# Redesigning a Minibinder for Polynucleotide 5'-Kinase and 3'-Phosphatase

The target is polynucleotide 5'-kinase and 3'-phosphatase.

Target sequence: MIKLILTIGSAGAGKTTWTNKRCKDNIGKVAVVSLDNLRTTLFGDMDKKEFFSKLNDKETLALMKSMMEAQVISLSKQKQIKEIIICNTNFNLKTISEWKILADYYGMQFCYKLFEKQFDELVKINRDRPSCDRVPVSFLKLAVDLIPEVKIGLKDMPNCTKIGR

Starting binder sequence: MKLEDIPKSNSVIRKAFRQAKDLSKEELKELLEYAMYEILAQSLSDSDIDDAYEFFSELKELAKK

Modelled complex:
Amino acid sequence: MIKLILTIGSAGAGKTTWTNKRCKDNIGKVAVVSLDNLRTTLFGDMDKKEFFSKLNDKETLALMKSMMEAQVISLSKQKQIKEIIICNTNFNLKTISEWKILADYYGMQFCYKLFEKQFDELVKINRDRPSCDRVPVSFLKLAVDLIPEVKIGLKDMPNCTKIGR
Amino acid sequence: MKLEDIPKSNSVIRKAFRQAKDLSKEELKELLEYAMYEILAQSLSDSDIDDAYEFFSELKELAKK
Repeated sequence: MIKLILTIGSAGAGKTTWTNKRCKDNIGKVAVVSLDNLRTTLFGDMDKKEFFSKLNDKETLALMKSMMEAQVISLSKQKQIKEIIICNTNFNLKTISEWKILADYYGMQFCYKLFEKQFDELVKINRDRPSCDRVPVSFLKLAVDLIPEVKIGLKDMPNCTKIGR
Repeated sequence: MKLEDIPKSNSVIRKAFRQAKDLSKEELKELLEYAMYEILAQSLSDSDIDDAYEFFSELKELAKK
């Protein structure tokens, strides 16, 4: 049974580092789906601010949404794939629930990996990033404030496996 | 739009709405653009995109005052 794994955490909390290591340790068996990768694959290498000001419209976002879904569905049918990692922030319980429904429909085990850091640490990490990778400090605060609610919602979710390592 | 008009399933949008009062206009613009990207592009439902656009239009109007 393939695992569908959602990373849950703020920018700078370690999602990409953990994801890359898991891929390197399991070559050809772990696939990654991420909004950041899809954005650059479809539209080229540009900073997030430029994307948000020029391409952040309903049609573009709907396209990216449907392509992430299509990637996960296609990967779920691949014989050699053992894990599909959705490497996004994943703070929205509605979004998490929709992935759970999709995992159940396609016969995947629904899992999540939680990435938590203190707000002050996230602000420092974000400040030390290249300017093209920085996110608004207000979004870091939003992320930290949302994680307790997400954890409660995940506890109430049946057949939902927390990844420890 | 009022907070009670936002469905409970849109917890990210609801929390962003509550933060908007404490932000400068530039901070609010950045938050709205970033939240829209993170919420909408991760959603599997087209109705969430419409709800988010309506919500962000209301926040935009709030930021003008």

Every structure and every outcome below is a model's computed opinion of how the two chains fit together; none of it was measured at the bench.

1. The first mutant carries E38K + Y53K, on helices 2 and 3 of the binder. Predicted scoring of E38K + Y53K against the target places it below the best design so far, which is still the starting design. Glu38 gives up a negative charge for a positive one, and Tyr53 gives up an aromatic ring for a flexible charged chain. The model settles on no reliable pose for either the starting design or the mutant, so no contacts are available to explain the drop. Both substitutions are dropped.

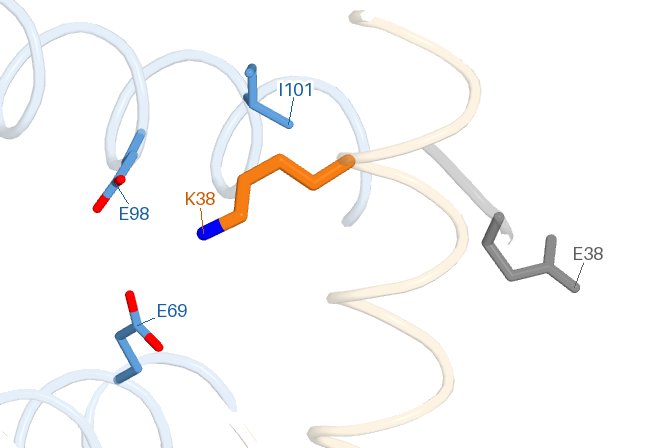
The E38K substitution, with the old side chain in gray, the new one in orange and the target's Glu69, Glu98 and Ile101 in blue, the old binder being laid onto the new pose. Dashes in these pictures mark polar contacts in a single prediction; some don't hold up in repeat predictions, and the text doesn't count them.

2. The next mutant carries M36I + I49F, on helices 2 and 3. Predicted summary for M36I + I49F: a large improvement. The starting design had no dependable pose, but this mutant has one. In it, the binder's Phe49 lies against the target's Lys58 and Leu61, while Ile36 makes only light contact with Leu61. A plausible reason is that the large nonpolar ring of Phe49 suits Leu61, though the two substitutions arrive together and their shares cannot be separated. Both are carried forward.

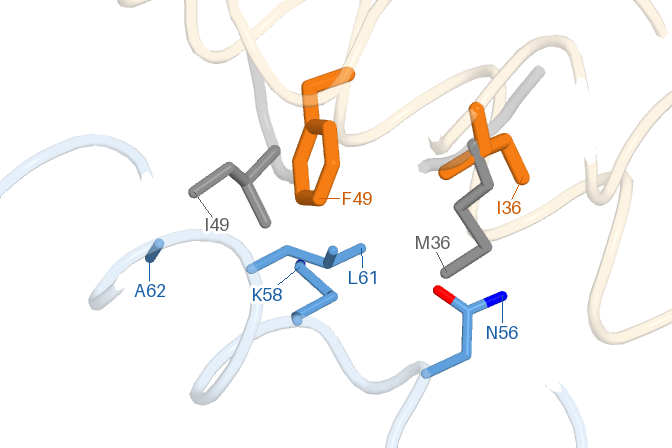
The M36I and I49F substitutions, shown with the target's Asn56, Lys58, Leu61 and Ala62.

3. This mutant carries L40P alone, toward the end of helix 2. Predicted binding strength for the L40P variant seems higher than for the best design so far. Leu40 had only a light contact with the target's Asn92, and Pro40 has no lasting contact at all. The changes lie elsewhere. The binder's Gln19 side chain now hydrogen-bonds to the backbone of target Ser138, Tyr34 reaches Lys48, and Ala41 reaches Leu35. In exchange, Lys15 loses a hydrogen bond to the backbone of Asp145, Leu31 loses Leu142, and the backbone of Glu38 loses its hydrogen bond to Thr89. This mixed exchange does not clearly explain the gain. L40P is carried forward.

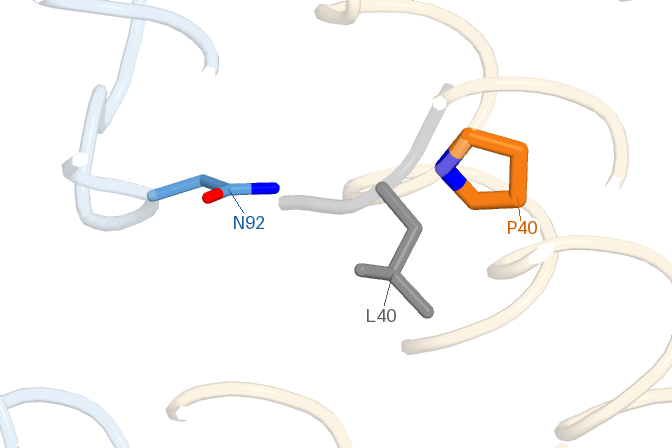
The L40P substitution, shown with the target's Asn92.

4. Here the only substitution is Y53V, on helix 3. The binder bearing Y53V is predicted to engage the target far less tightly than the best design so far does. Tyr53 had rested against the target's Asp57, Lys58 and Leu61, and its side chain had hydrogen-bonded to the backbone of Lys58. With Val53 the model no longer finds a trustworthy pose. The likely reason is that valine is smaller and has neither the aromatic ring nor the hydroxyl of tyrosine. Y53V is dropped.

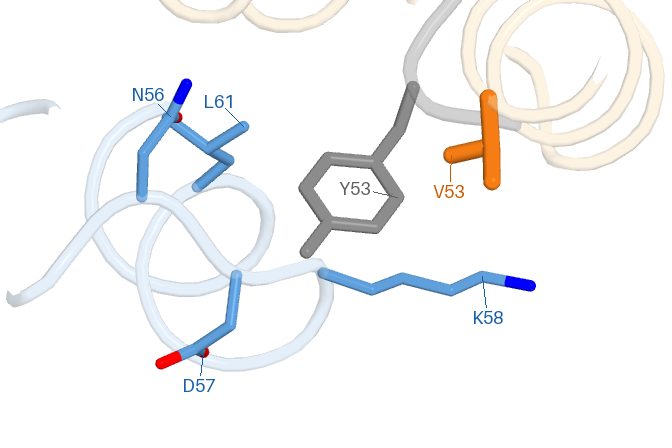
The Y53V substitution, shown with the target's Asn56, Asp57, Lys58 and Leu61.

5. This mutant carries Q19M + Y34T, on helices 1 and 2. What Q19M + Y34T produces, where the target is concerned, is much weaker predicted binding. Met19 loses the hydrogen bond that Gln19 made to the backbone of target Ser138, but it still touches Ser138 and adds Lys141 and Leu142. Tyr34 had covered the target's Lys48, Phe52, Val135, Pro136 and Phe139; Thr34 keeps only Pro136 and Phe139. The binder's Ile39 also loses Phe139. The small, ringless threonine probably covers too little of this largely nonpolar patch, although the pair does not isolate it. Both substitutions are dropped.

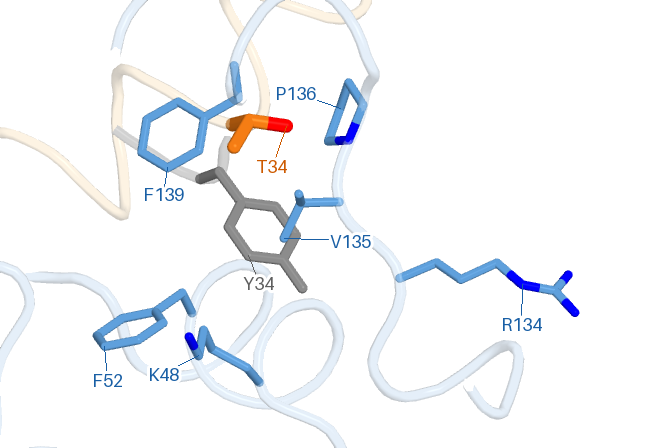
The Y34T substitution, shown with the target's Lys48, Phe52, Arg134, Val135, Pro136 and Phe139.

6. The mutant S43W + D48Y changes the loop after helix 2 and a position on helix 3. S43W + D48Y leaves the predicted hold of the binder on the target, versus the best design so far, much looser. Ser43 had brushed the target's Lys65 and Thr95. Asp48 had lain against Lys94, with the like-charged Glu98 close by. Neither new side chain has a reliable placement. One possible reason is that tyrosine lacks the negative charge that suits Lys94, but the effect of the bulky Trp43 cannot be told apart from it. Both substitutions are dropped.

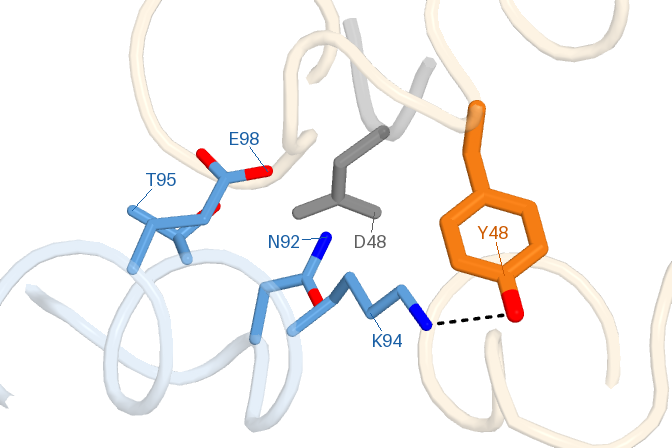
The D48Y substitution, shown with the target's Asn92, Lys94, Thr95 and Glu98.

7. This mutant carries Q19M + E54D, on helices 1 and 3. Predicted scoring of Q19M + E54D against the target places it above the best design so far. Gln19 gives up its hydrogen bond to the backbone of target Ser138, and Met19 instead spreads over Ser138, Lys141 and Leu142. At position 54, aspartate keeps the salt bridge that glutamate had with the target's Lys58. The nonpolar methionine probably suits Leu142 better than glutamine does, but the pair leaves the credit shared. Both substitutions are carried forward.

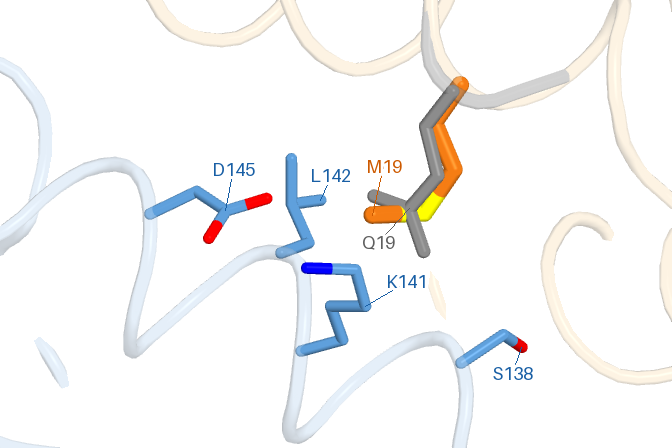
The Q19M substitution, shown with the target's Ser138, Lys141, Leu142 and Asp145.

8. The single substitution F49L returns to helix 3. Predicted summary for F49L: a severe setback. Phe49 had been in contact with the target's Lys58, Leu61, Ala62 and Lys65, and with Leu49 the model loses confidence in the pose altogether. Leucine is also nonpolar, so the probable reason is its smaller size and missing aromatic ring. F49L is dropped.

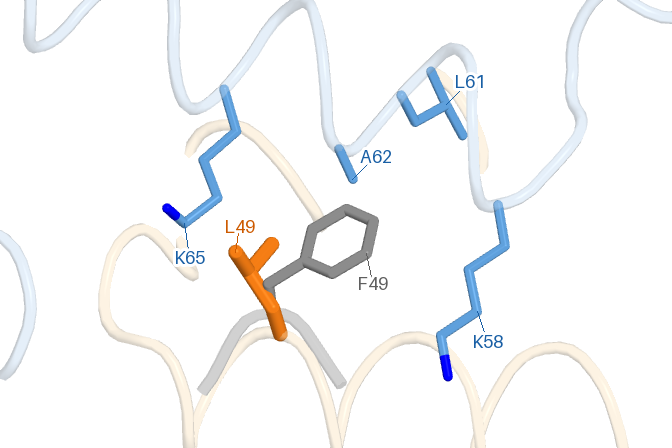
The F49L substitution, laid onto the earlier design's pose, with the target's Lys58, Leu61, Ala62 and Lys65.

9. The mutant M19Q + Q42L restores the original residue on helix 1 and changes one near the end of helix 2. Predicted binding strength for the M19Q + Q42L variant seems lower than for the best design so far. Gln19 keeps only Leu142 of the three target residues that Met19 touched. At position 42, glutamine had touched Asn88 and hydrogen-bonded to Thr89 and to the backbone of Asn90. Leu42 touches Phe91 instead, while its backbone hydrogen-bonds to Asn92 and Thr95. Nearby, Pro40 gains Leu35, Leu61 and Lys65, Ala41 loses Leu35, and Glu38 no longer sits near the like-charged Asp36. The reduced nonpolar contact at position 19 may contribute, but the pair does not settle it. Both substitutions are dropped.

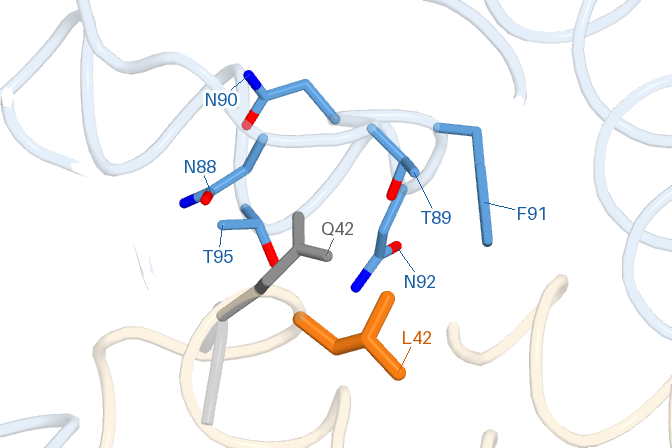
The Q42L substitution, shown with the target's Asn88, Thr89, Asn90, Phe91, Asn92 and Thr95.

10. This mutant carries Y34F + Q42L, both on helix 2. The binder bearing Y34F + Q42L is predicted to engage the target about as tightly as the best design so far does. Phe34 keeps the target's Phe52, Val135, Pro136 and Phe139 and loses only Lys48, probably because it retains the aromatic ring. Leu42 loses the contact with Asn88 and the hydrogen bonds to Thr89 and the Asn90 backbone, but gains backbone hydrogen bonds to Asn92 and Thr95. Elsewhere, the binder's Ser9 reaches Lys94, Lys15 forms a salt bridge with Asp145, and Pro40 reaches Leu35. Ala16 loses Leu142, Ala41 loses Leu35, and Glu38 moves away from Asp36. Neither substitution is carried forward.

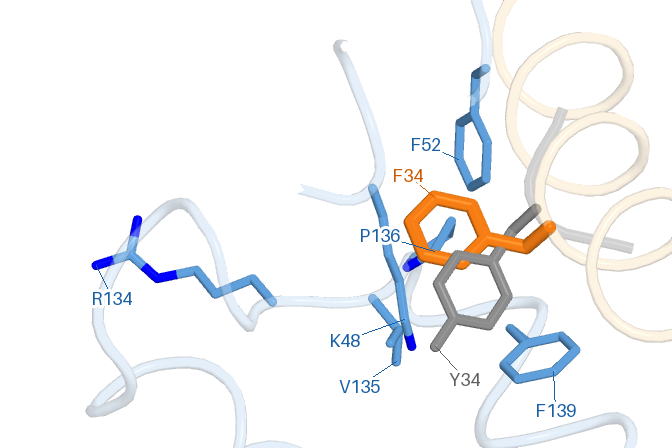
The Y34F substitution, shown with the target's Lys48, Phe52, Arg134, Val135, Pro136 and Phe139.

11. The mutant S11P + A41G changes helix 1 and the end of helix 2. What S11P + A41G produces, where the target is concerned, is tighter predicted binding. Ser11 had hydrogen-bonded to the target's Glu149; Pro11 lies against Asn92 instead. Ala41 had rested on Leu35, whereas Gly41 has only faint contacts with Leu35, Met68, Asn88, Asn90 and Thr95. Elsewhere, the binder's Arg14 forms a salt bridge with Glu149 and Lys15 forms one with Asp145, while Ala16 loses Leu142. These new pairings of opposite charge may account for the gain, though the two substitutions share the credit. Both are carried forward.

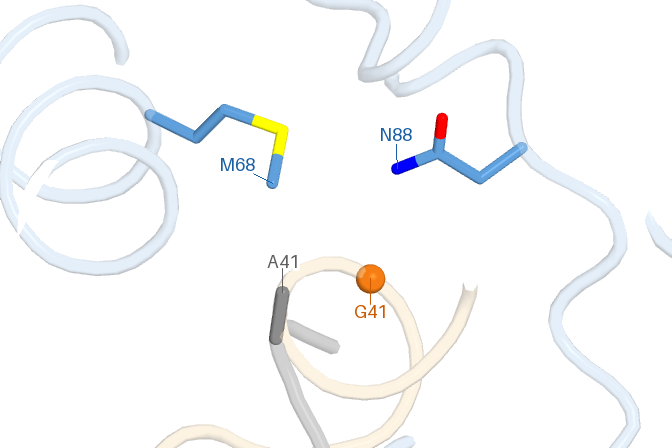
The A41G substitution, shown with the target's Met68 and Asn88, the old binder being laid onto the new pose.

12. This mutant carries R14K + Q42K, on helices 1 and 2. R14K + Q42K leaves the predicted hold of the binder on the target, versus the best design so far, much looser. Lys14 keeps the positive charge of Arg14 but loses the salt bridge with Glu149. Gln42 had touched Phe91 and Asn92, hydrogen-bonded through its side chain to Thr89 and to the backbones of Phe91 and Asn92, and through its own backbone to Asn92 and Thr95. Lys42 merely grazes Ala62. Elsewhere, Leu31 gains Leu142, Ile36 gains Leu61 and Glu38 gains Phe91, but the backbone of Glu33 loses Asn56, and Tyr37 loses hydrogen bonds to Asp36 and Arg39. The long charged lysine seems a poor stand-in for glutamine here, although the pair does not isolate it. Both substitutions are dropped.

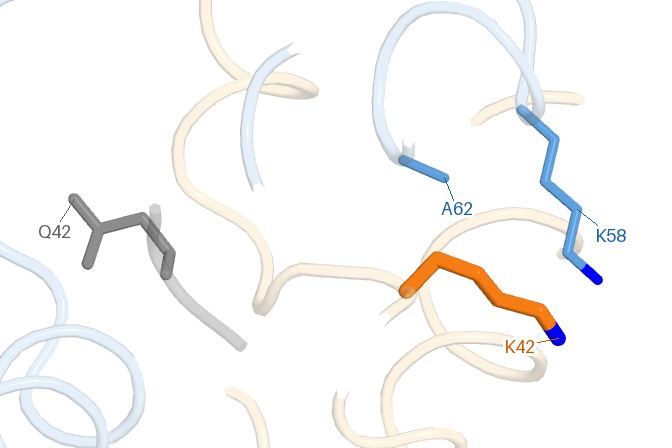
The Q42K substitution, shown with the target's Lys58 and Ala62, the old binder being laid onto the new pose.

13. The mutant I36V + Y53R changes helices 2 and 3. Predicted scoring of I36V + Y53R against the target places it far below the best design so far. Val36 keeps the light contacts of Ile36 with the target's Asn56 and Leu61. Arg53, however, holds no lasting contact, so the tyrosine's contacts with Asp57, Lys58 and Leu61 vanish, as does its hydrogen bond to the Lys58 backbone. Ser43 gains Thr95 and Phe49 gains Asp57, while Arg14 loses Glu149 and Leu44 loses Glu69 and Glu98. The missing aromatic ring at position 53 is the likelier cause, since position 36 changes so little. Both substitutions are dropped.

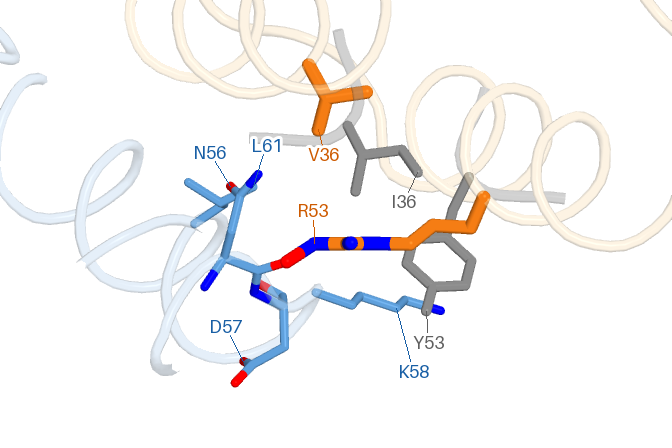
The I36V and Y53R substitutions, shown with the target's Asn56, Asp57, Lys58 and Leu61, the old binder being laid onto the new pose.

14. This mutant carries P11K + E33V, on helices 1 and 2. Predicted summary for P11K + E33V: a severe setback. Lys11 leaves Asn92 and forms a salt bridge with the target's Glu149, but Arg14 loses its own salt bridge with that same residue. Val33 still rests on Phe52, as Glu33 did, but its backbone no longer hydrogen-bonds to Asn56. One positive charge seems simply to replace another at Glu149, which would explain the lack of a gain but not the size of the loss. Both substitutions are dropped.

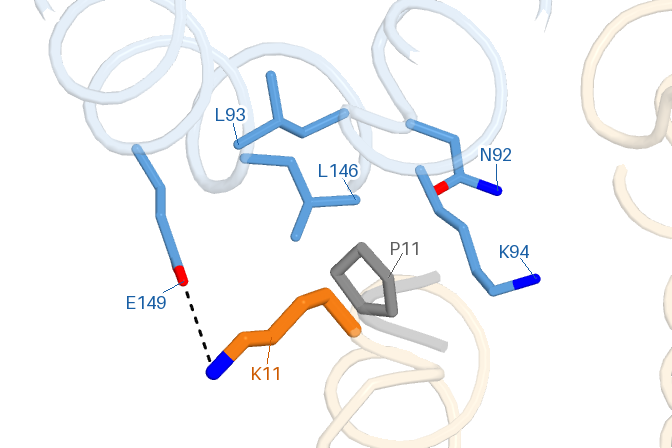
The P11K substitution, shown with the target's Asn92, Leu93, Lys94, Leu146 and Glu149.

15. The mutant V12N + F49Y changes helices 1 and 3. Predicted binding strength for the V12N + F49Y variant seems far lower than for the best design so far. Val12 had lain among the target's Phe91, Asn92, Leu142 and Leu146, and Phe49 had covered Lys58, Leu61, Ala62 and Lys65. Neither replacement has a dependable pose. Polar asparagine is probably a poor match for the mostly nonpolar surroundings of position 12; what the added hydroxyl of Tyr49 costs, if anything, cannot be separated. Both substitutions are dropped.

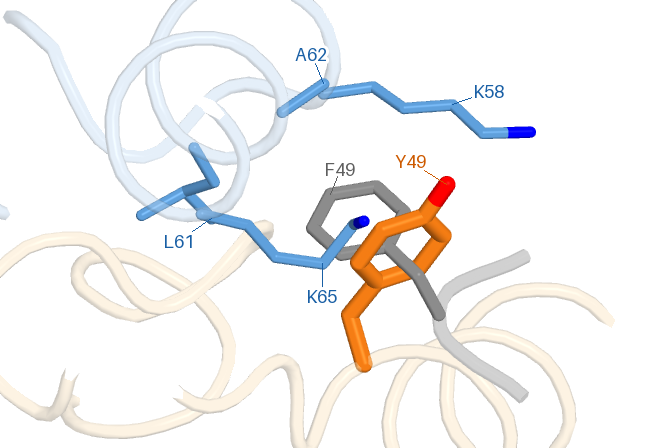
The F49Y substitution, laid onto the earlier design's pose, with the target's Lys58, Leu61, Ala62 and Lys65.

16. Here the only substitution is A16V, on helix 1. The binder bearing A16V is predicted to engage the target more tightly than the best design so far does. Ala16 had just grazed the target's Leu142, and Val16 rests firmly against it. The binder's Asn10 also gains a hydrogen bond to Asn92. The likely reason is that valine offers more nonpolar surface to Leu142. A16V is carried forward.

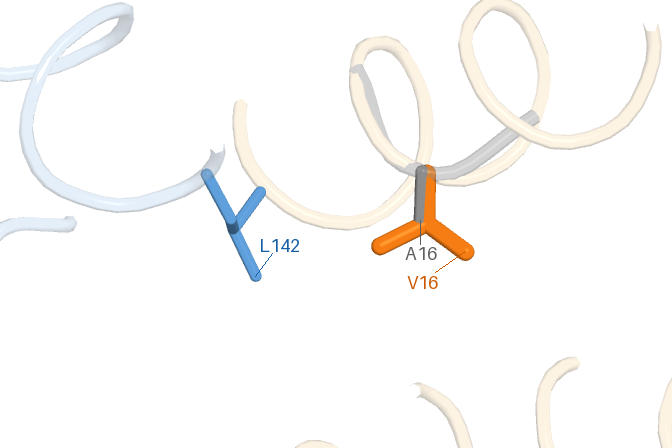
The A16V substitution, shown with the target's Leu142.

17. This mutant carries L31Q + D50E, on helices 2 and 3. What L31Q + D50E produces, where the target is concerned, is much weaker predicted binding. Leu31 had rested against the target's Ser138 and Phe139, and Asp50 had formed a salt bridge with Lys58. The model gives no trustworthy pose for the mutant. Glu50 keeps the negative charge, so polar Gln31 facing Phe139 is the more obvious mismatch, but the pair cannot confirm it. Both substitutions are dropped.

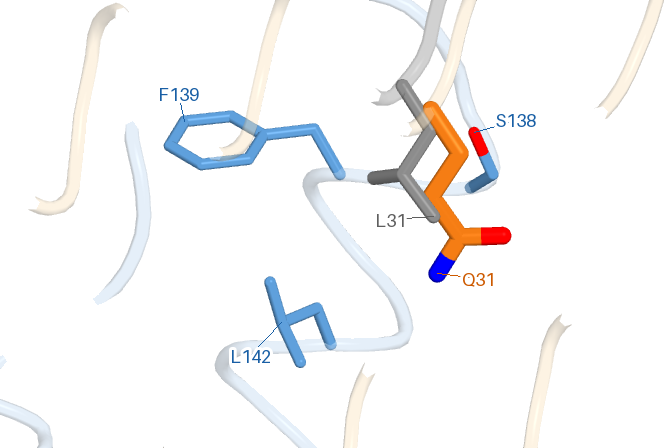
The L31Q substitution, laid onto the earlier design's pose, with the target's Ser138, Phe139 and Leu142.

18. The mutant D46F + Y53L places both of its substitutions on helix 3. D46F + Y53L leaves the predicted hold of the binder on the target, versus the best design so far, much looser. Asp46 had formed a salt bridge with the target's Lys65; Phe46 only skims Lys58. Leu53 keeps none of the contacts of Tyr53 with Asp57, Lys58 and Leu61, nor its hydrogen bond to the Lys58 backbone. On helix 1 and just before it, Asn10 and Pro11 lose Asn92, and Val12 loses Leu142. The mutant gives up both a charge suited to Lys65 and an aromatic ring, and either loss could matter. Both substitutions are dropped.

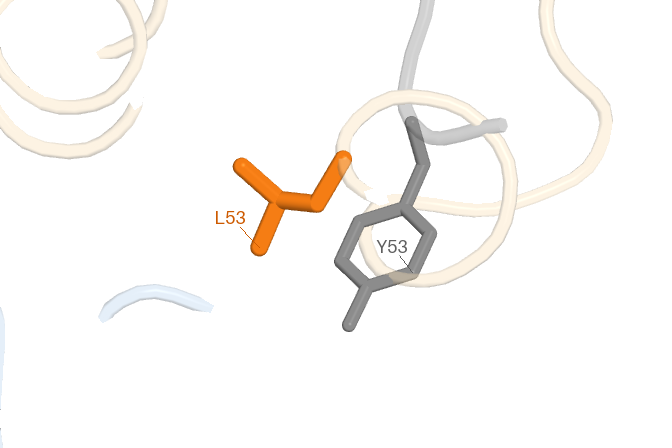
The Y53L substitution, with the old binder laid onto the new pose and no target residue close enough to be drawn.

The best design overall is therefore the A16V mutant, which carries S11P + A16V + Q19M + M36I + L40P + A41G + I49F + E54D. It is predicted to bind far better than the starting design.

Final binder sequence: MKLEDIPKSNPVIRKVFRMAKDLSKEELKELLEYAIYEIPGQSLSDSDFDDAYDFFSELKELAKK

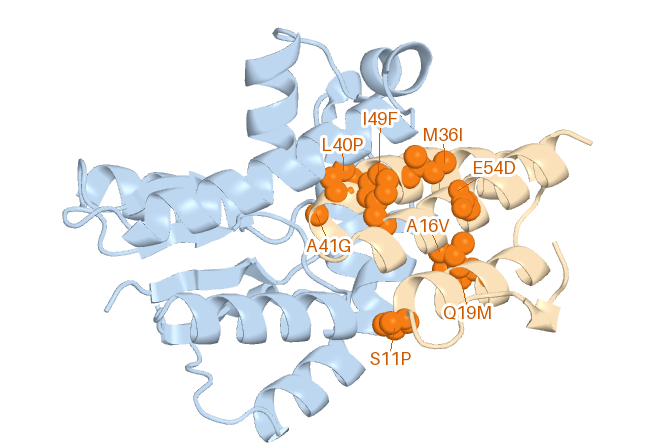
The whole final complex, with the target in pale blue, the binder in pale orange and the side chains that differ from the start as orange spheres.

What this target wants from a binder, as far as the predictions go, begins with two aromatic residues on helix 3. They favor Phe49 over the target's Lys58, Leu61, Ala62 and Lys65, and Tyr53 against Asp57, Lys58 and Leu61. Leucine at 49 and valine at 53 each fail badly alone. Lysine, arginine and leucine at 53 also fail, though always in pairs, as does tyrosine at 49.

On helix 1, the predictions favor nonpolar side chains facing Leu142. Valine at 16 helps by itself; Val12 and Met19 fit the same pattern, but only paired substitutions test them. On helix 2, an aromatic ring at 34 suits the patch formed by Phe52, Val135, Pro136 and Phe139, where phenylalanine appears tolerated and threonine does not. Leu31 seems to belong beside Phe139, and proline at 40 is favored for reasons the contacts leave open.

Charge matters around this core. Asp46, Asp48, Asp50 and Asp54 face the target's Lys65, Lys94 and Lys58, while Arg14 and Lys15 face Glu149 and Asp145. Gln42 supplies hydrogen bonds around Thr89 to Asn92; lysine there looks unfavorable, and leucine gives mixed results.

The predictions therefore advise against shrinking the aromatic residues at 49 and 53, placing polar side chains at 12 or 31, or giving up the acidic residues that face the target's lysines. The advice on 12, 31 and the acidic positions is the more tentative, because it rests on substitutions made together.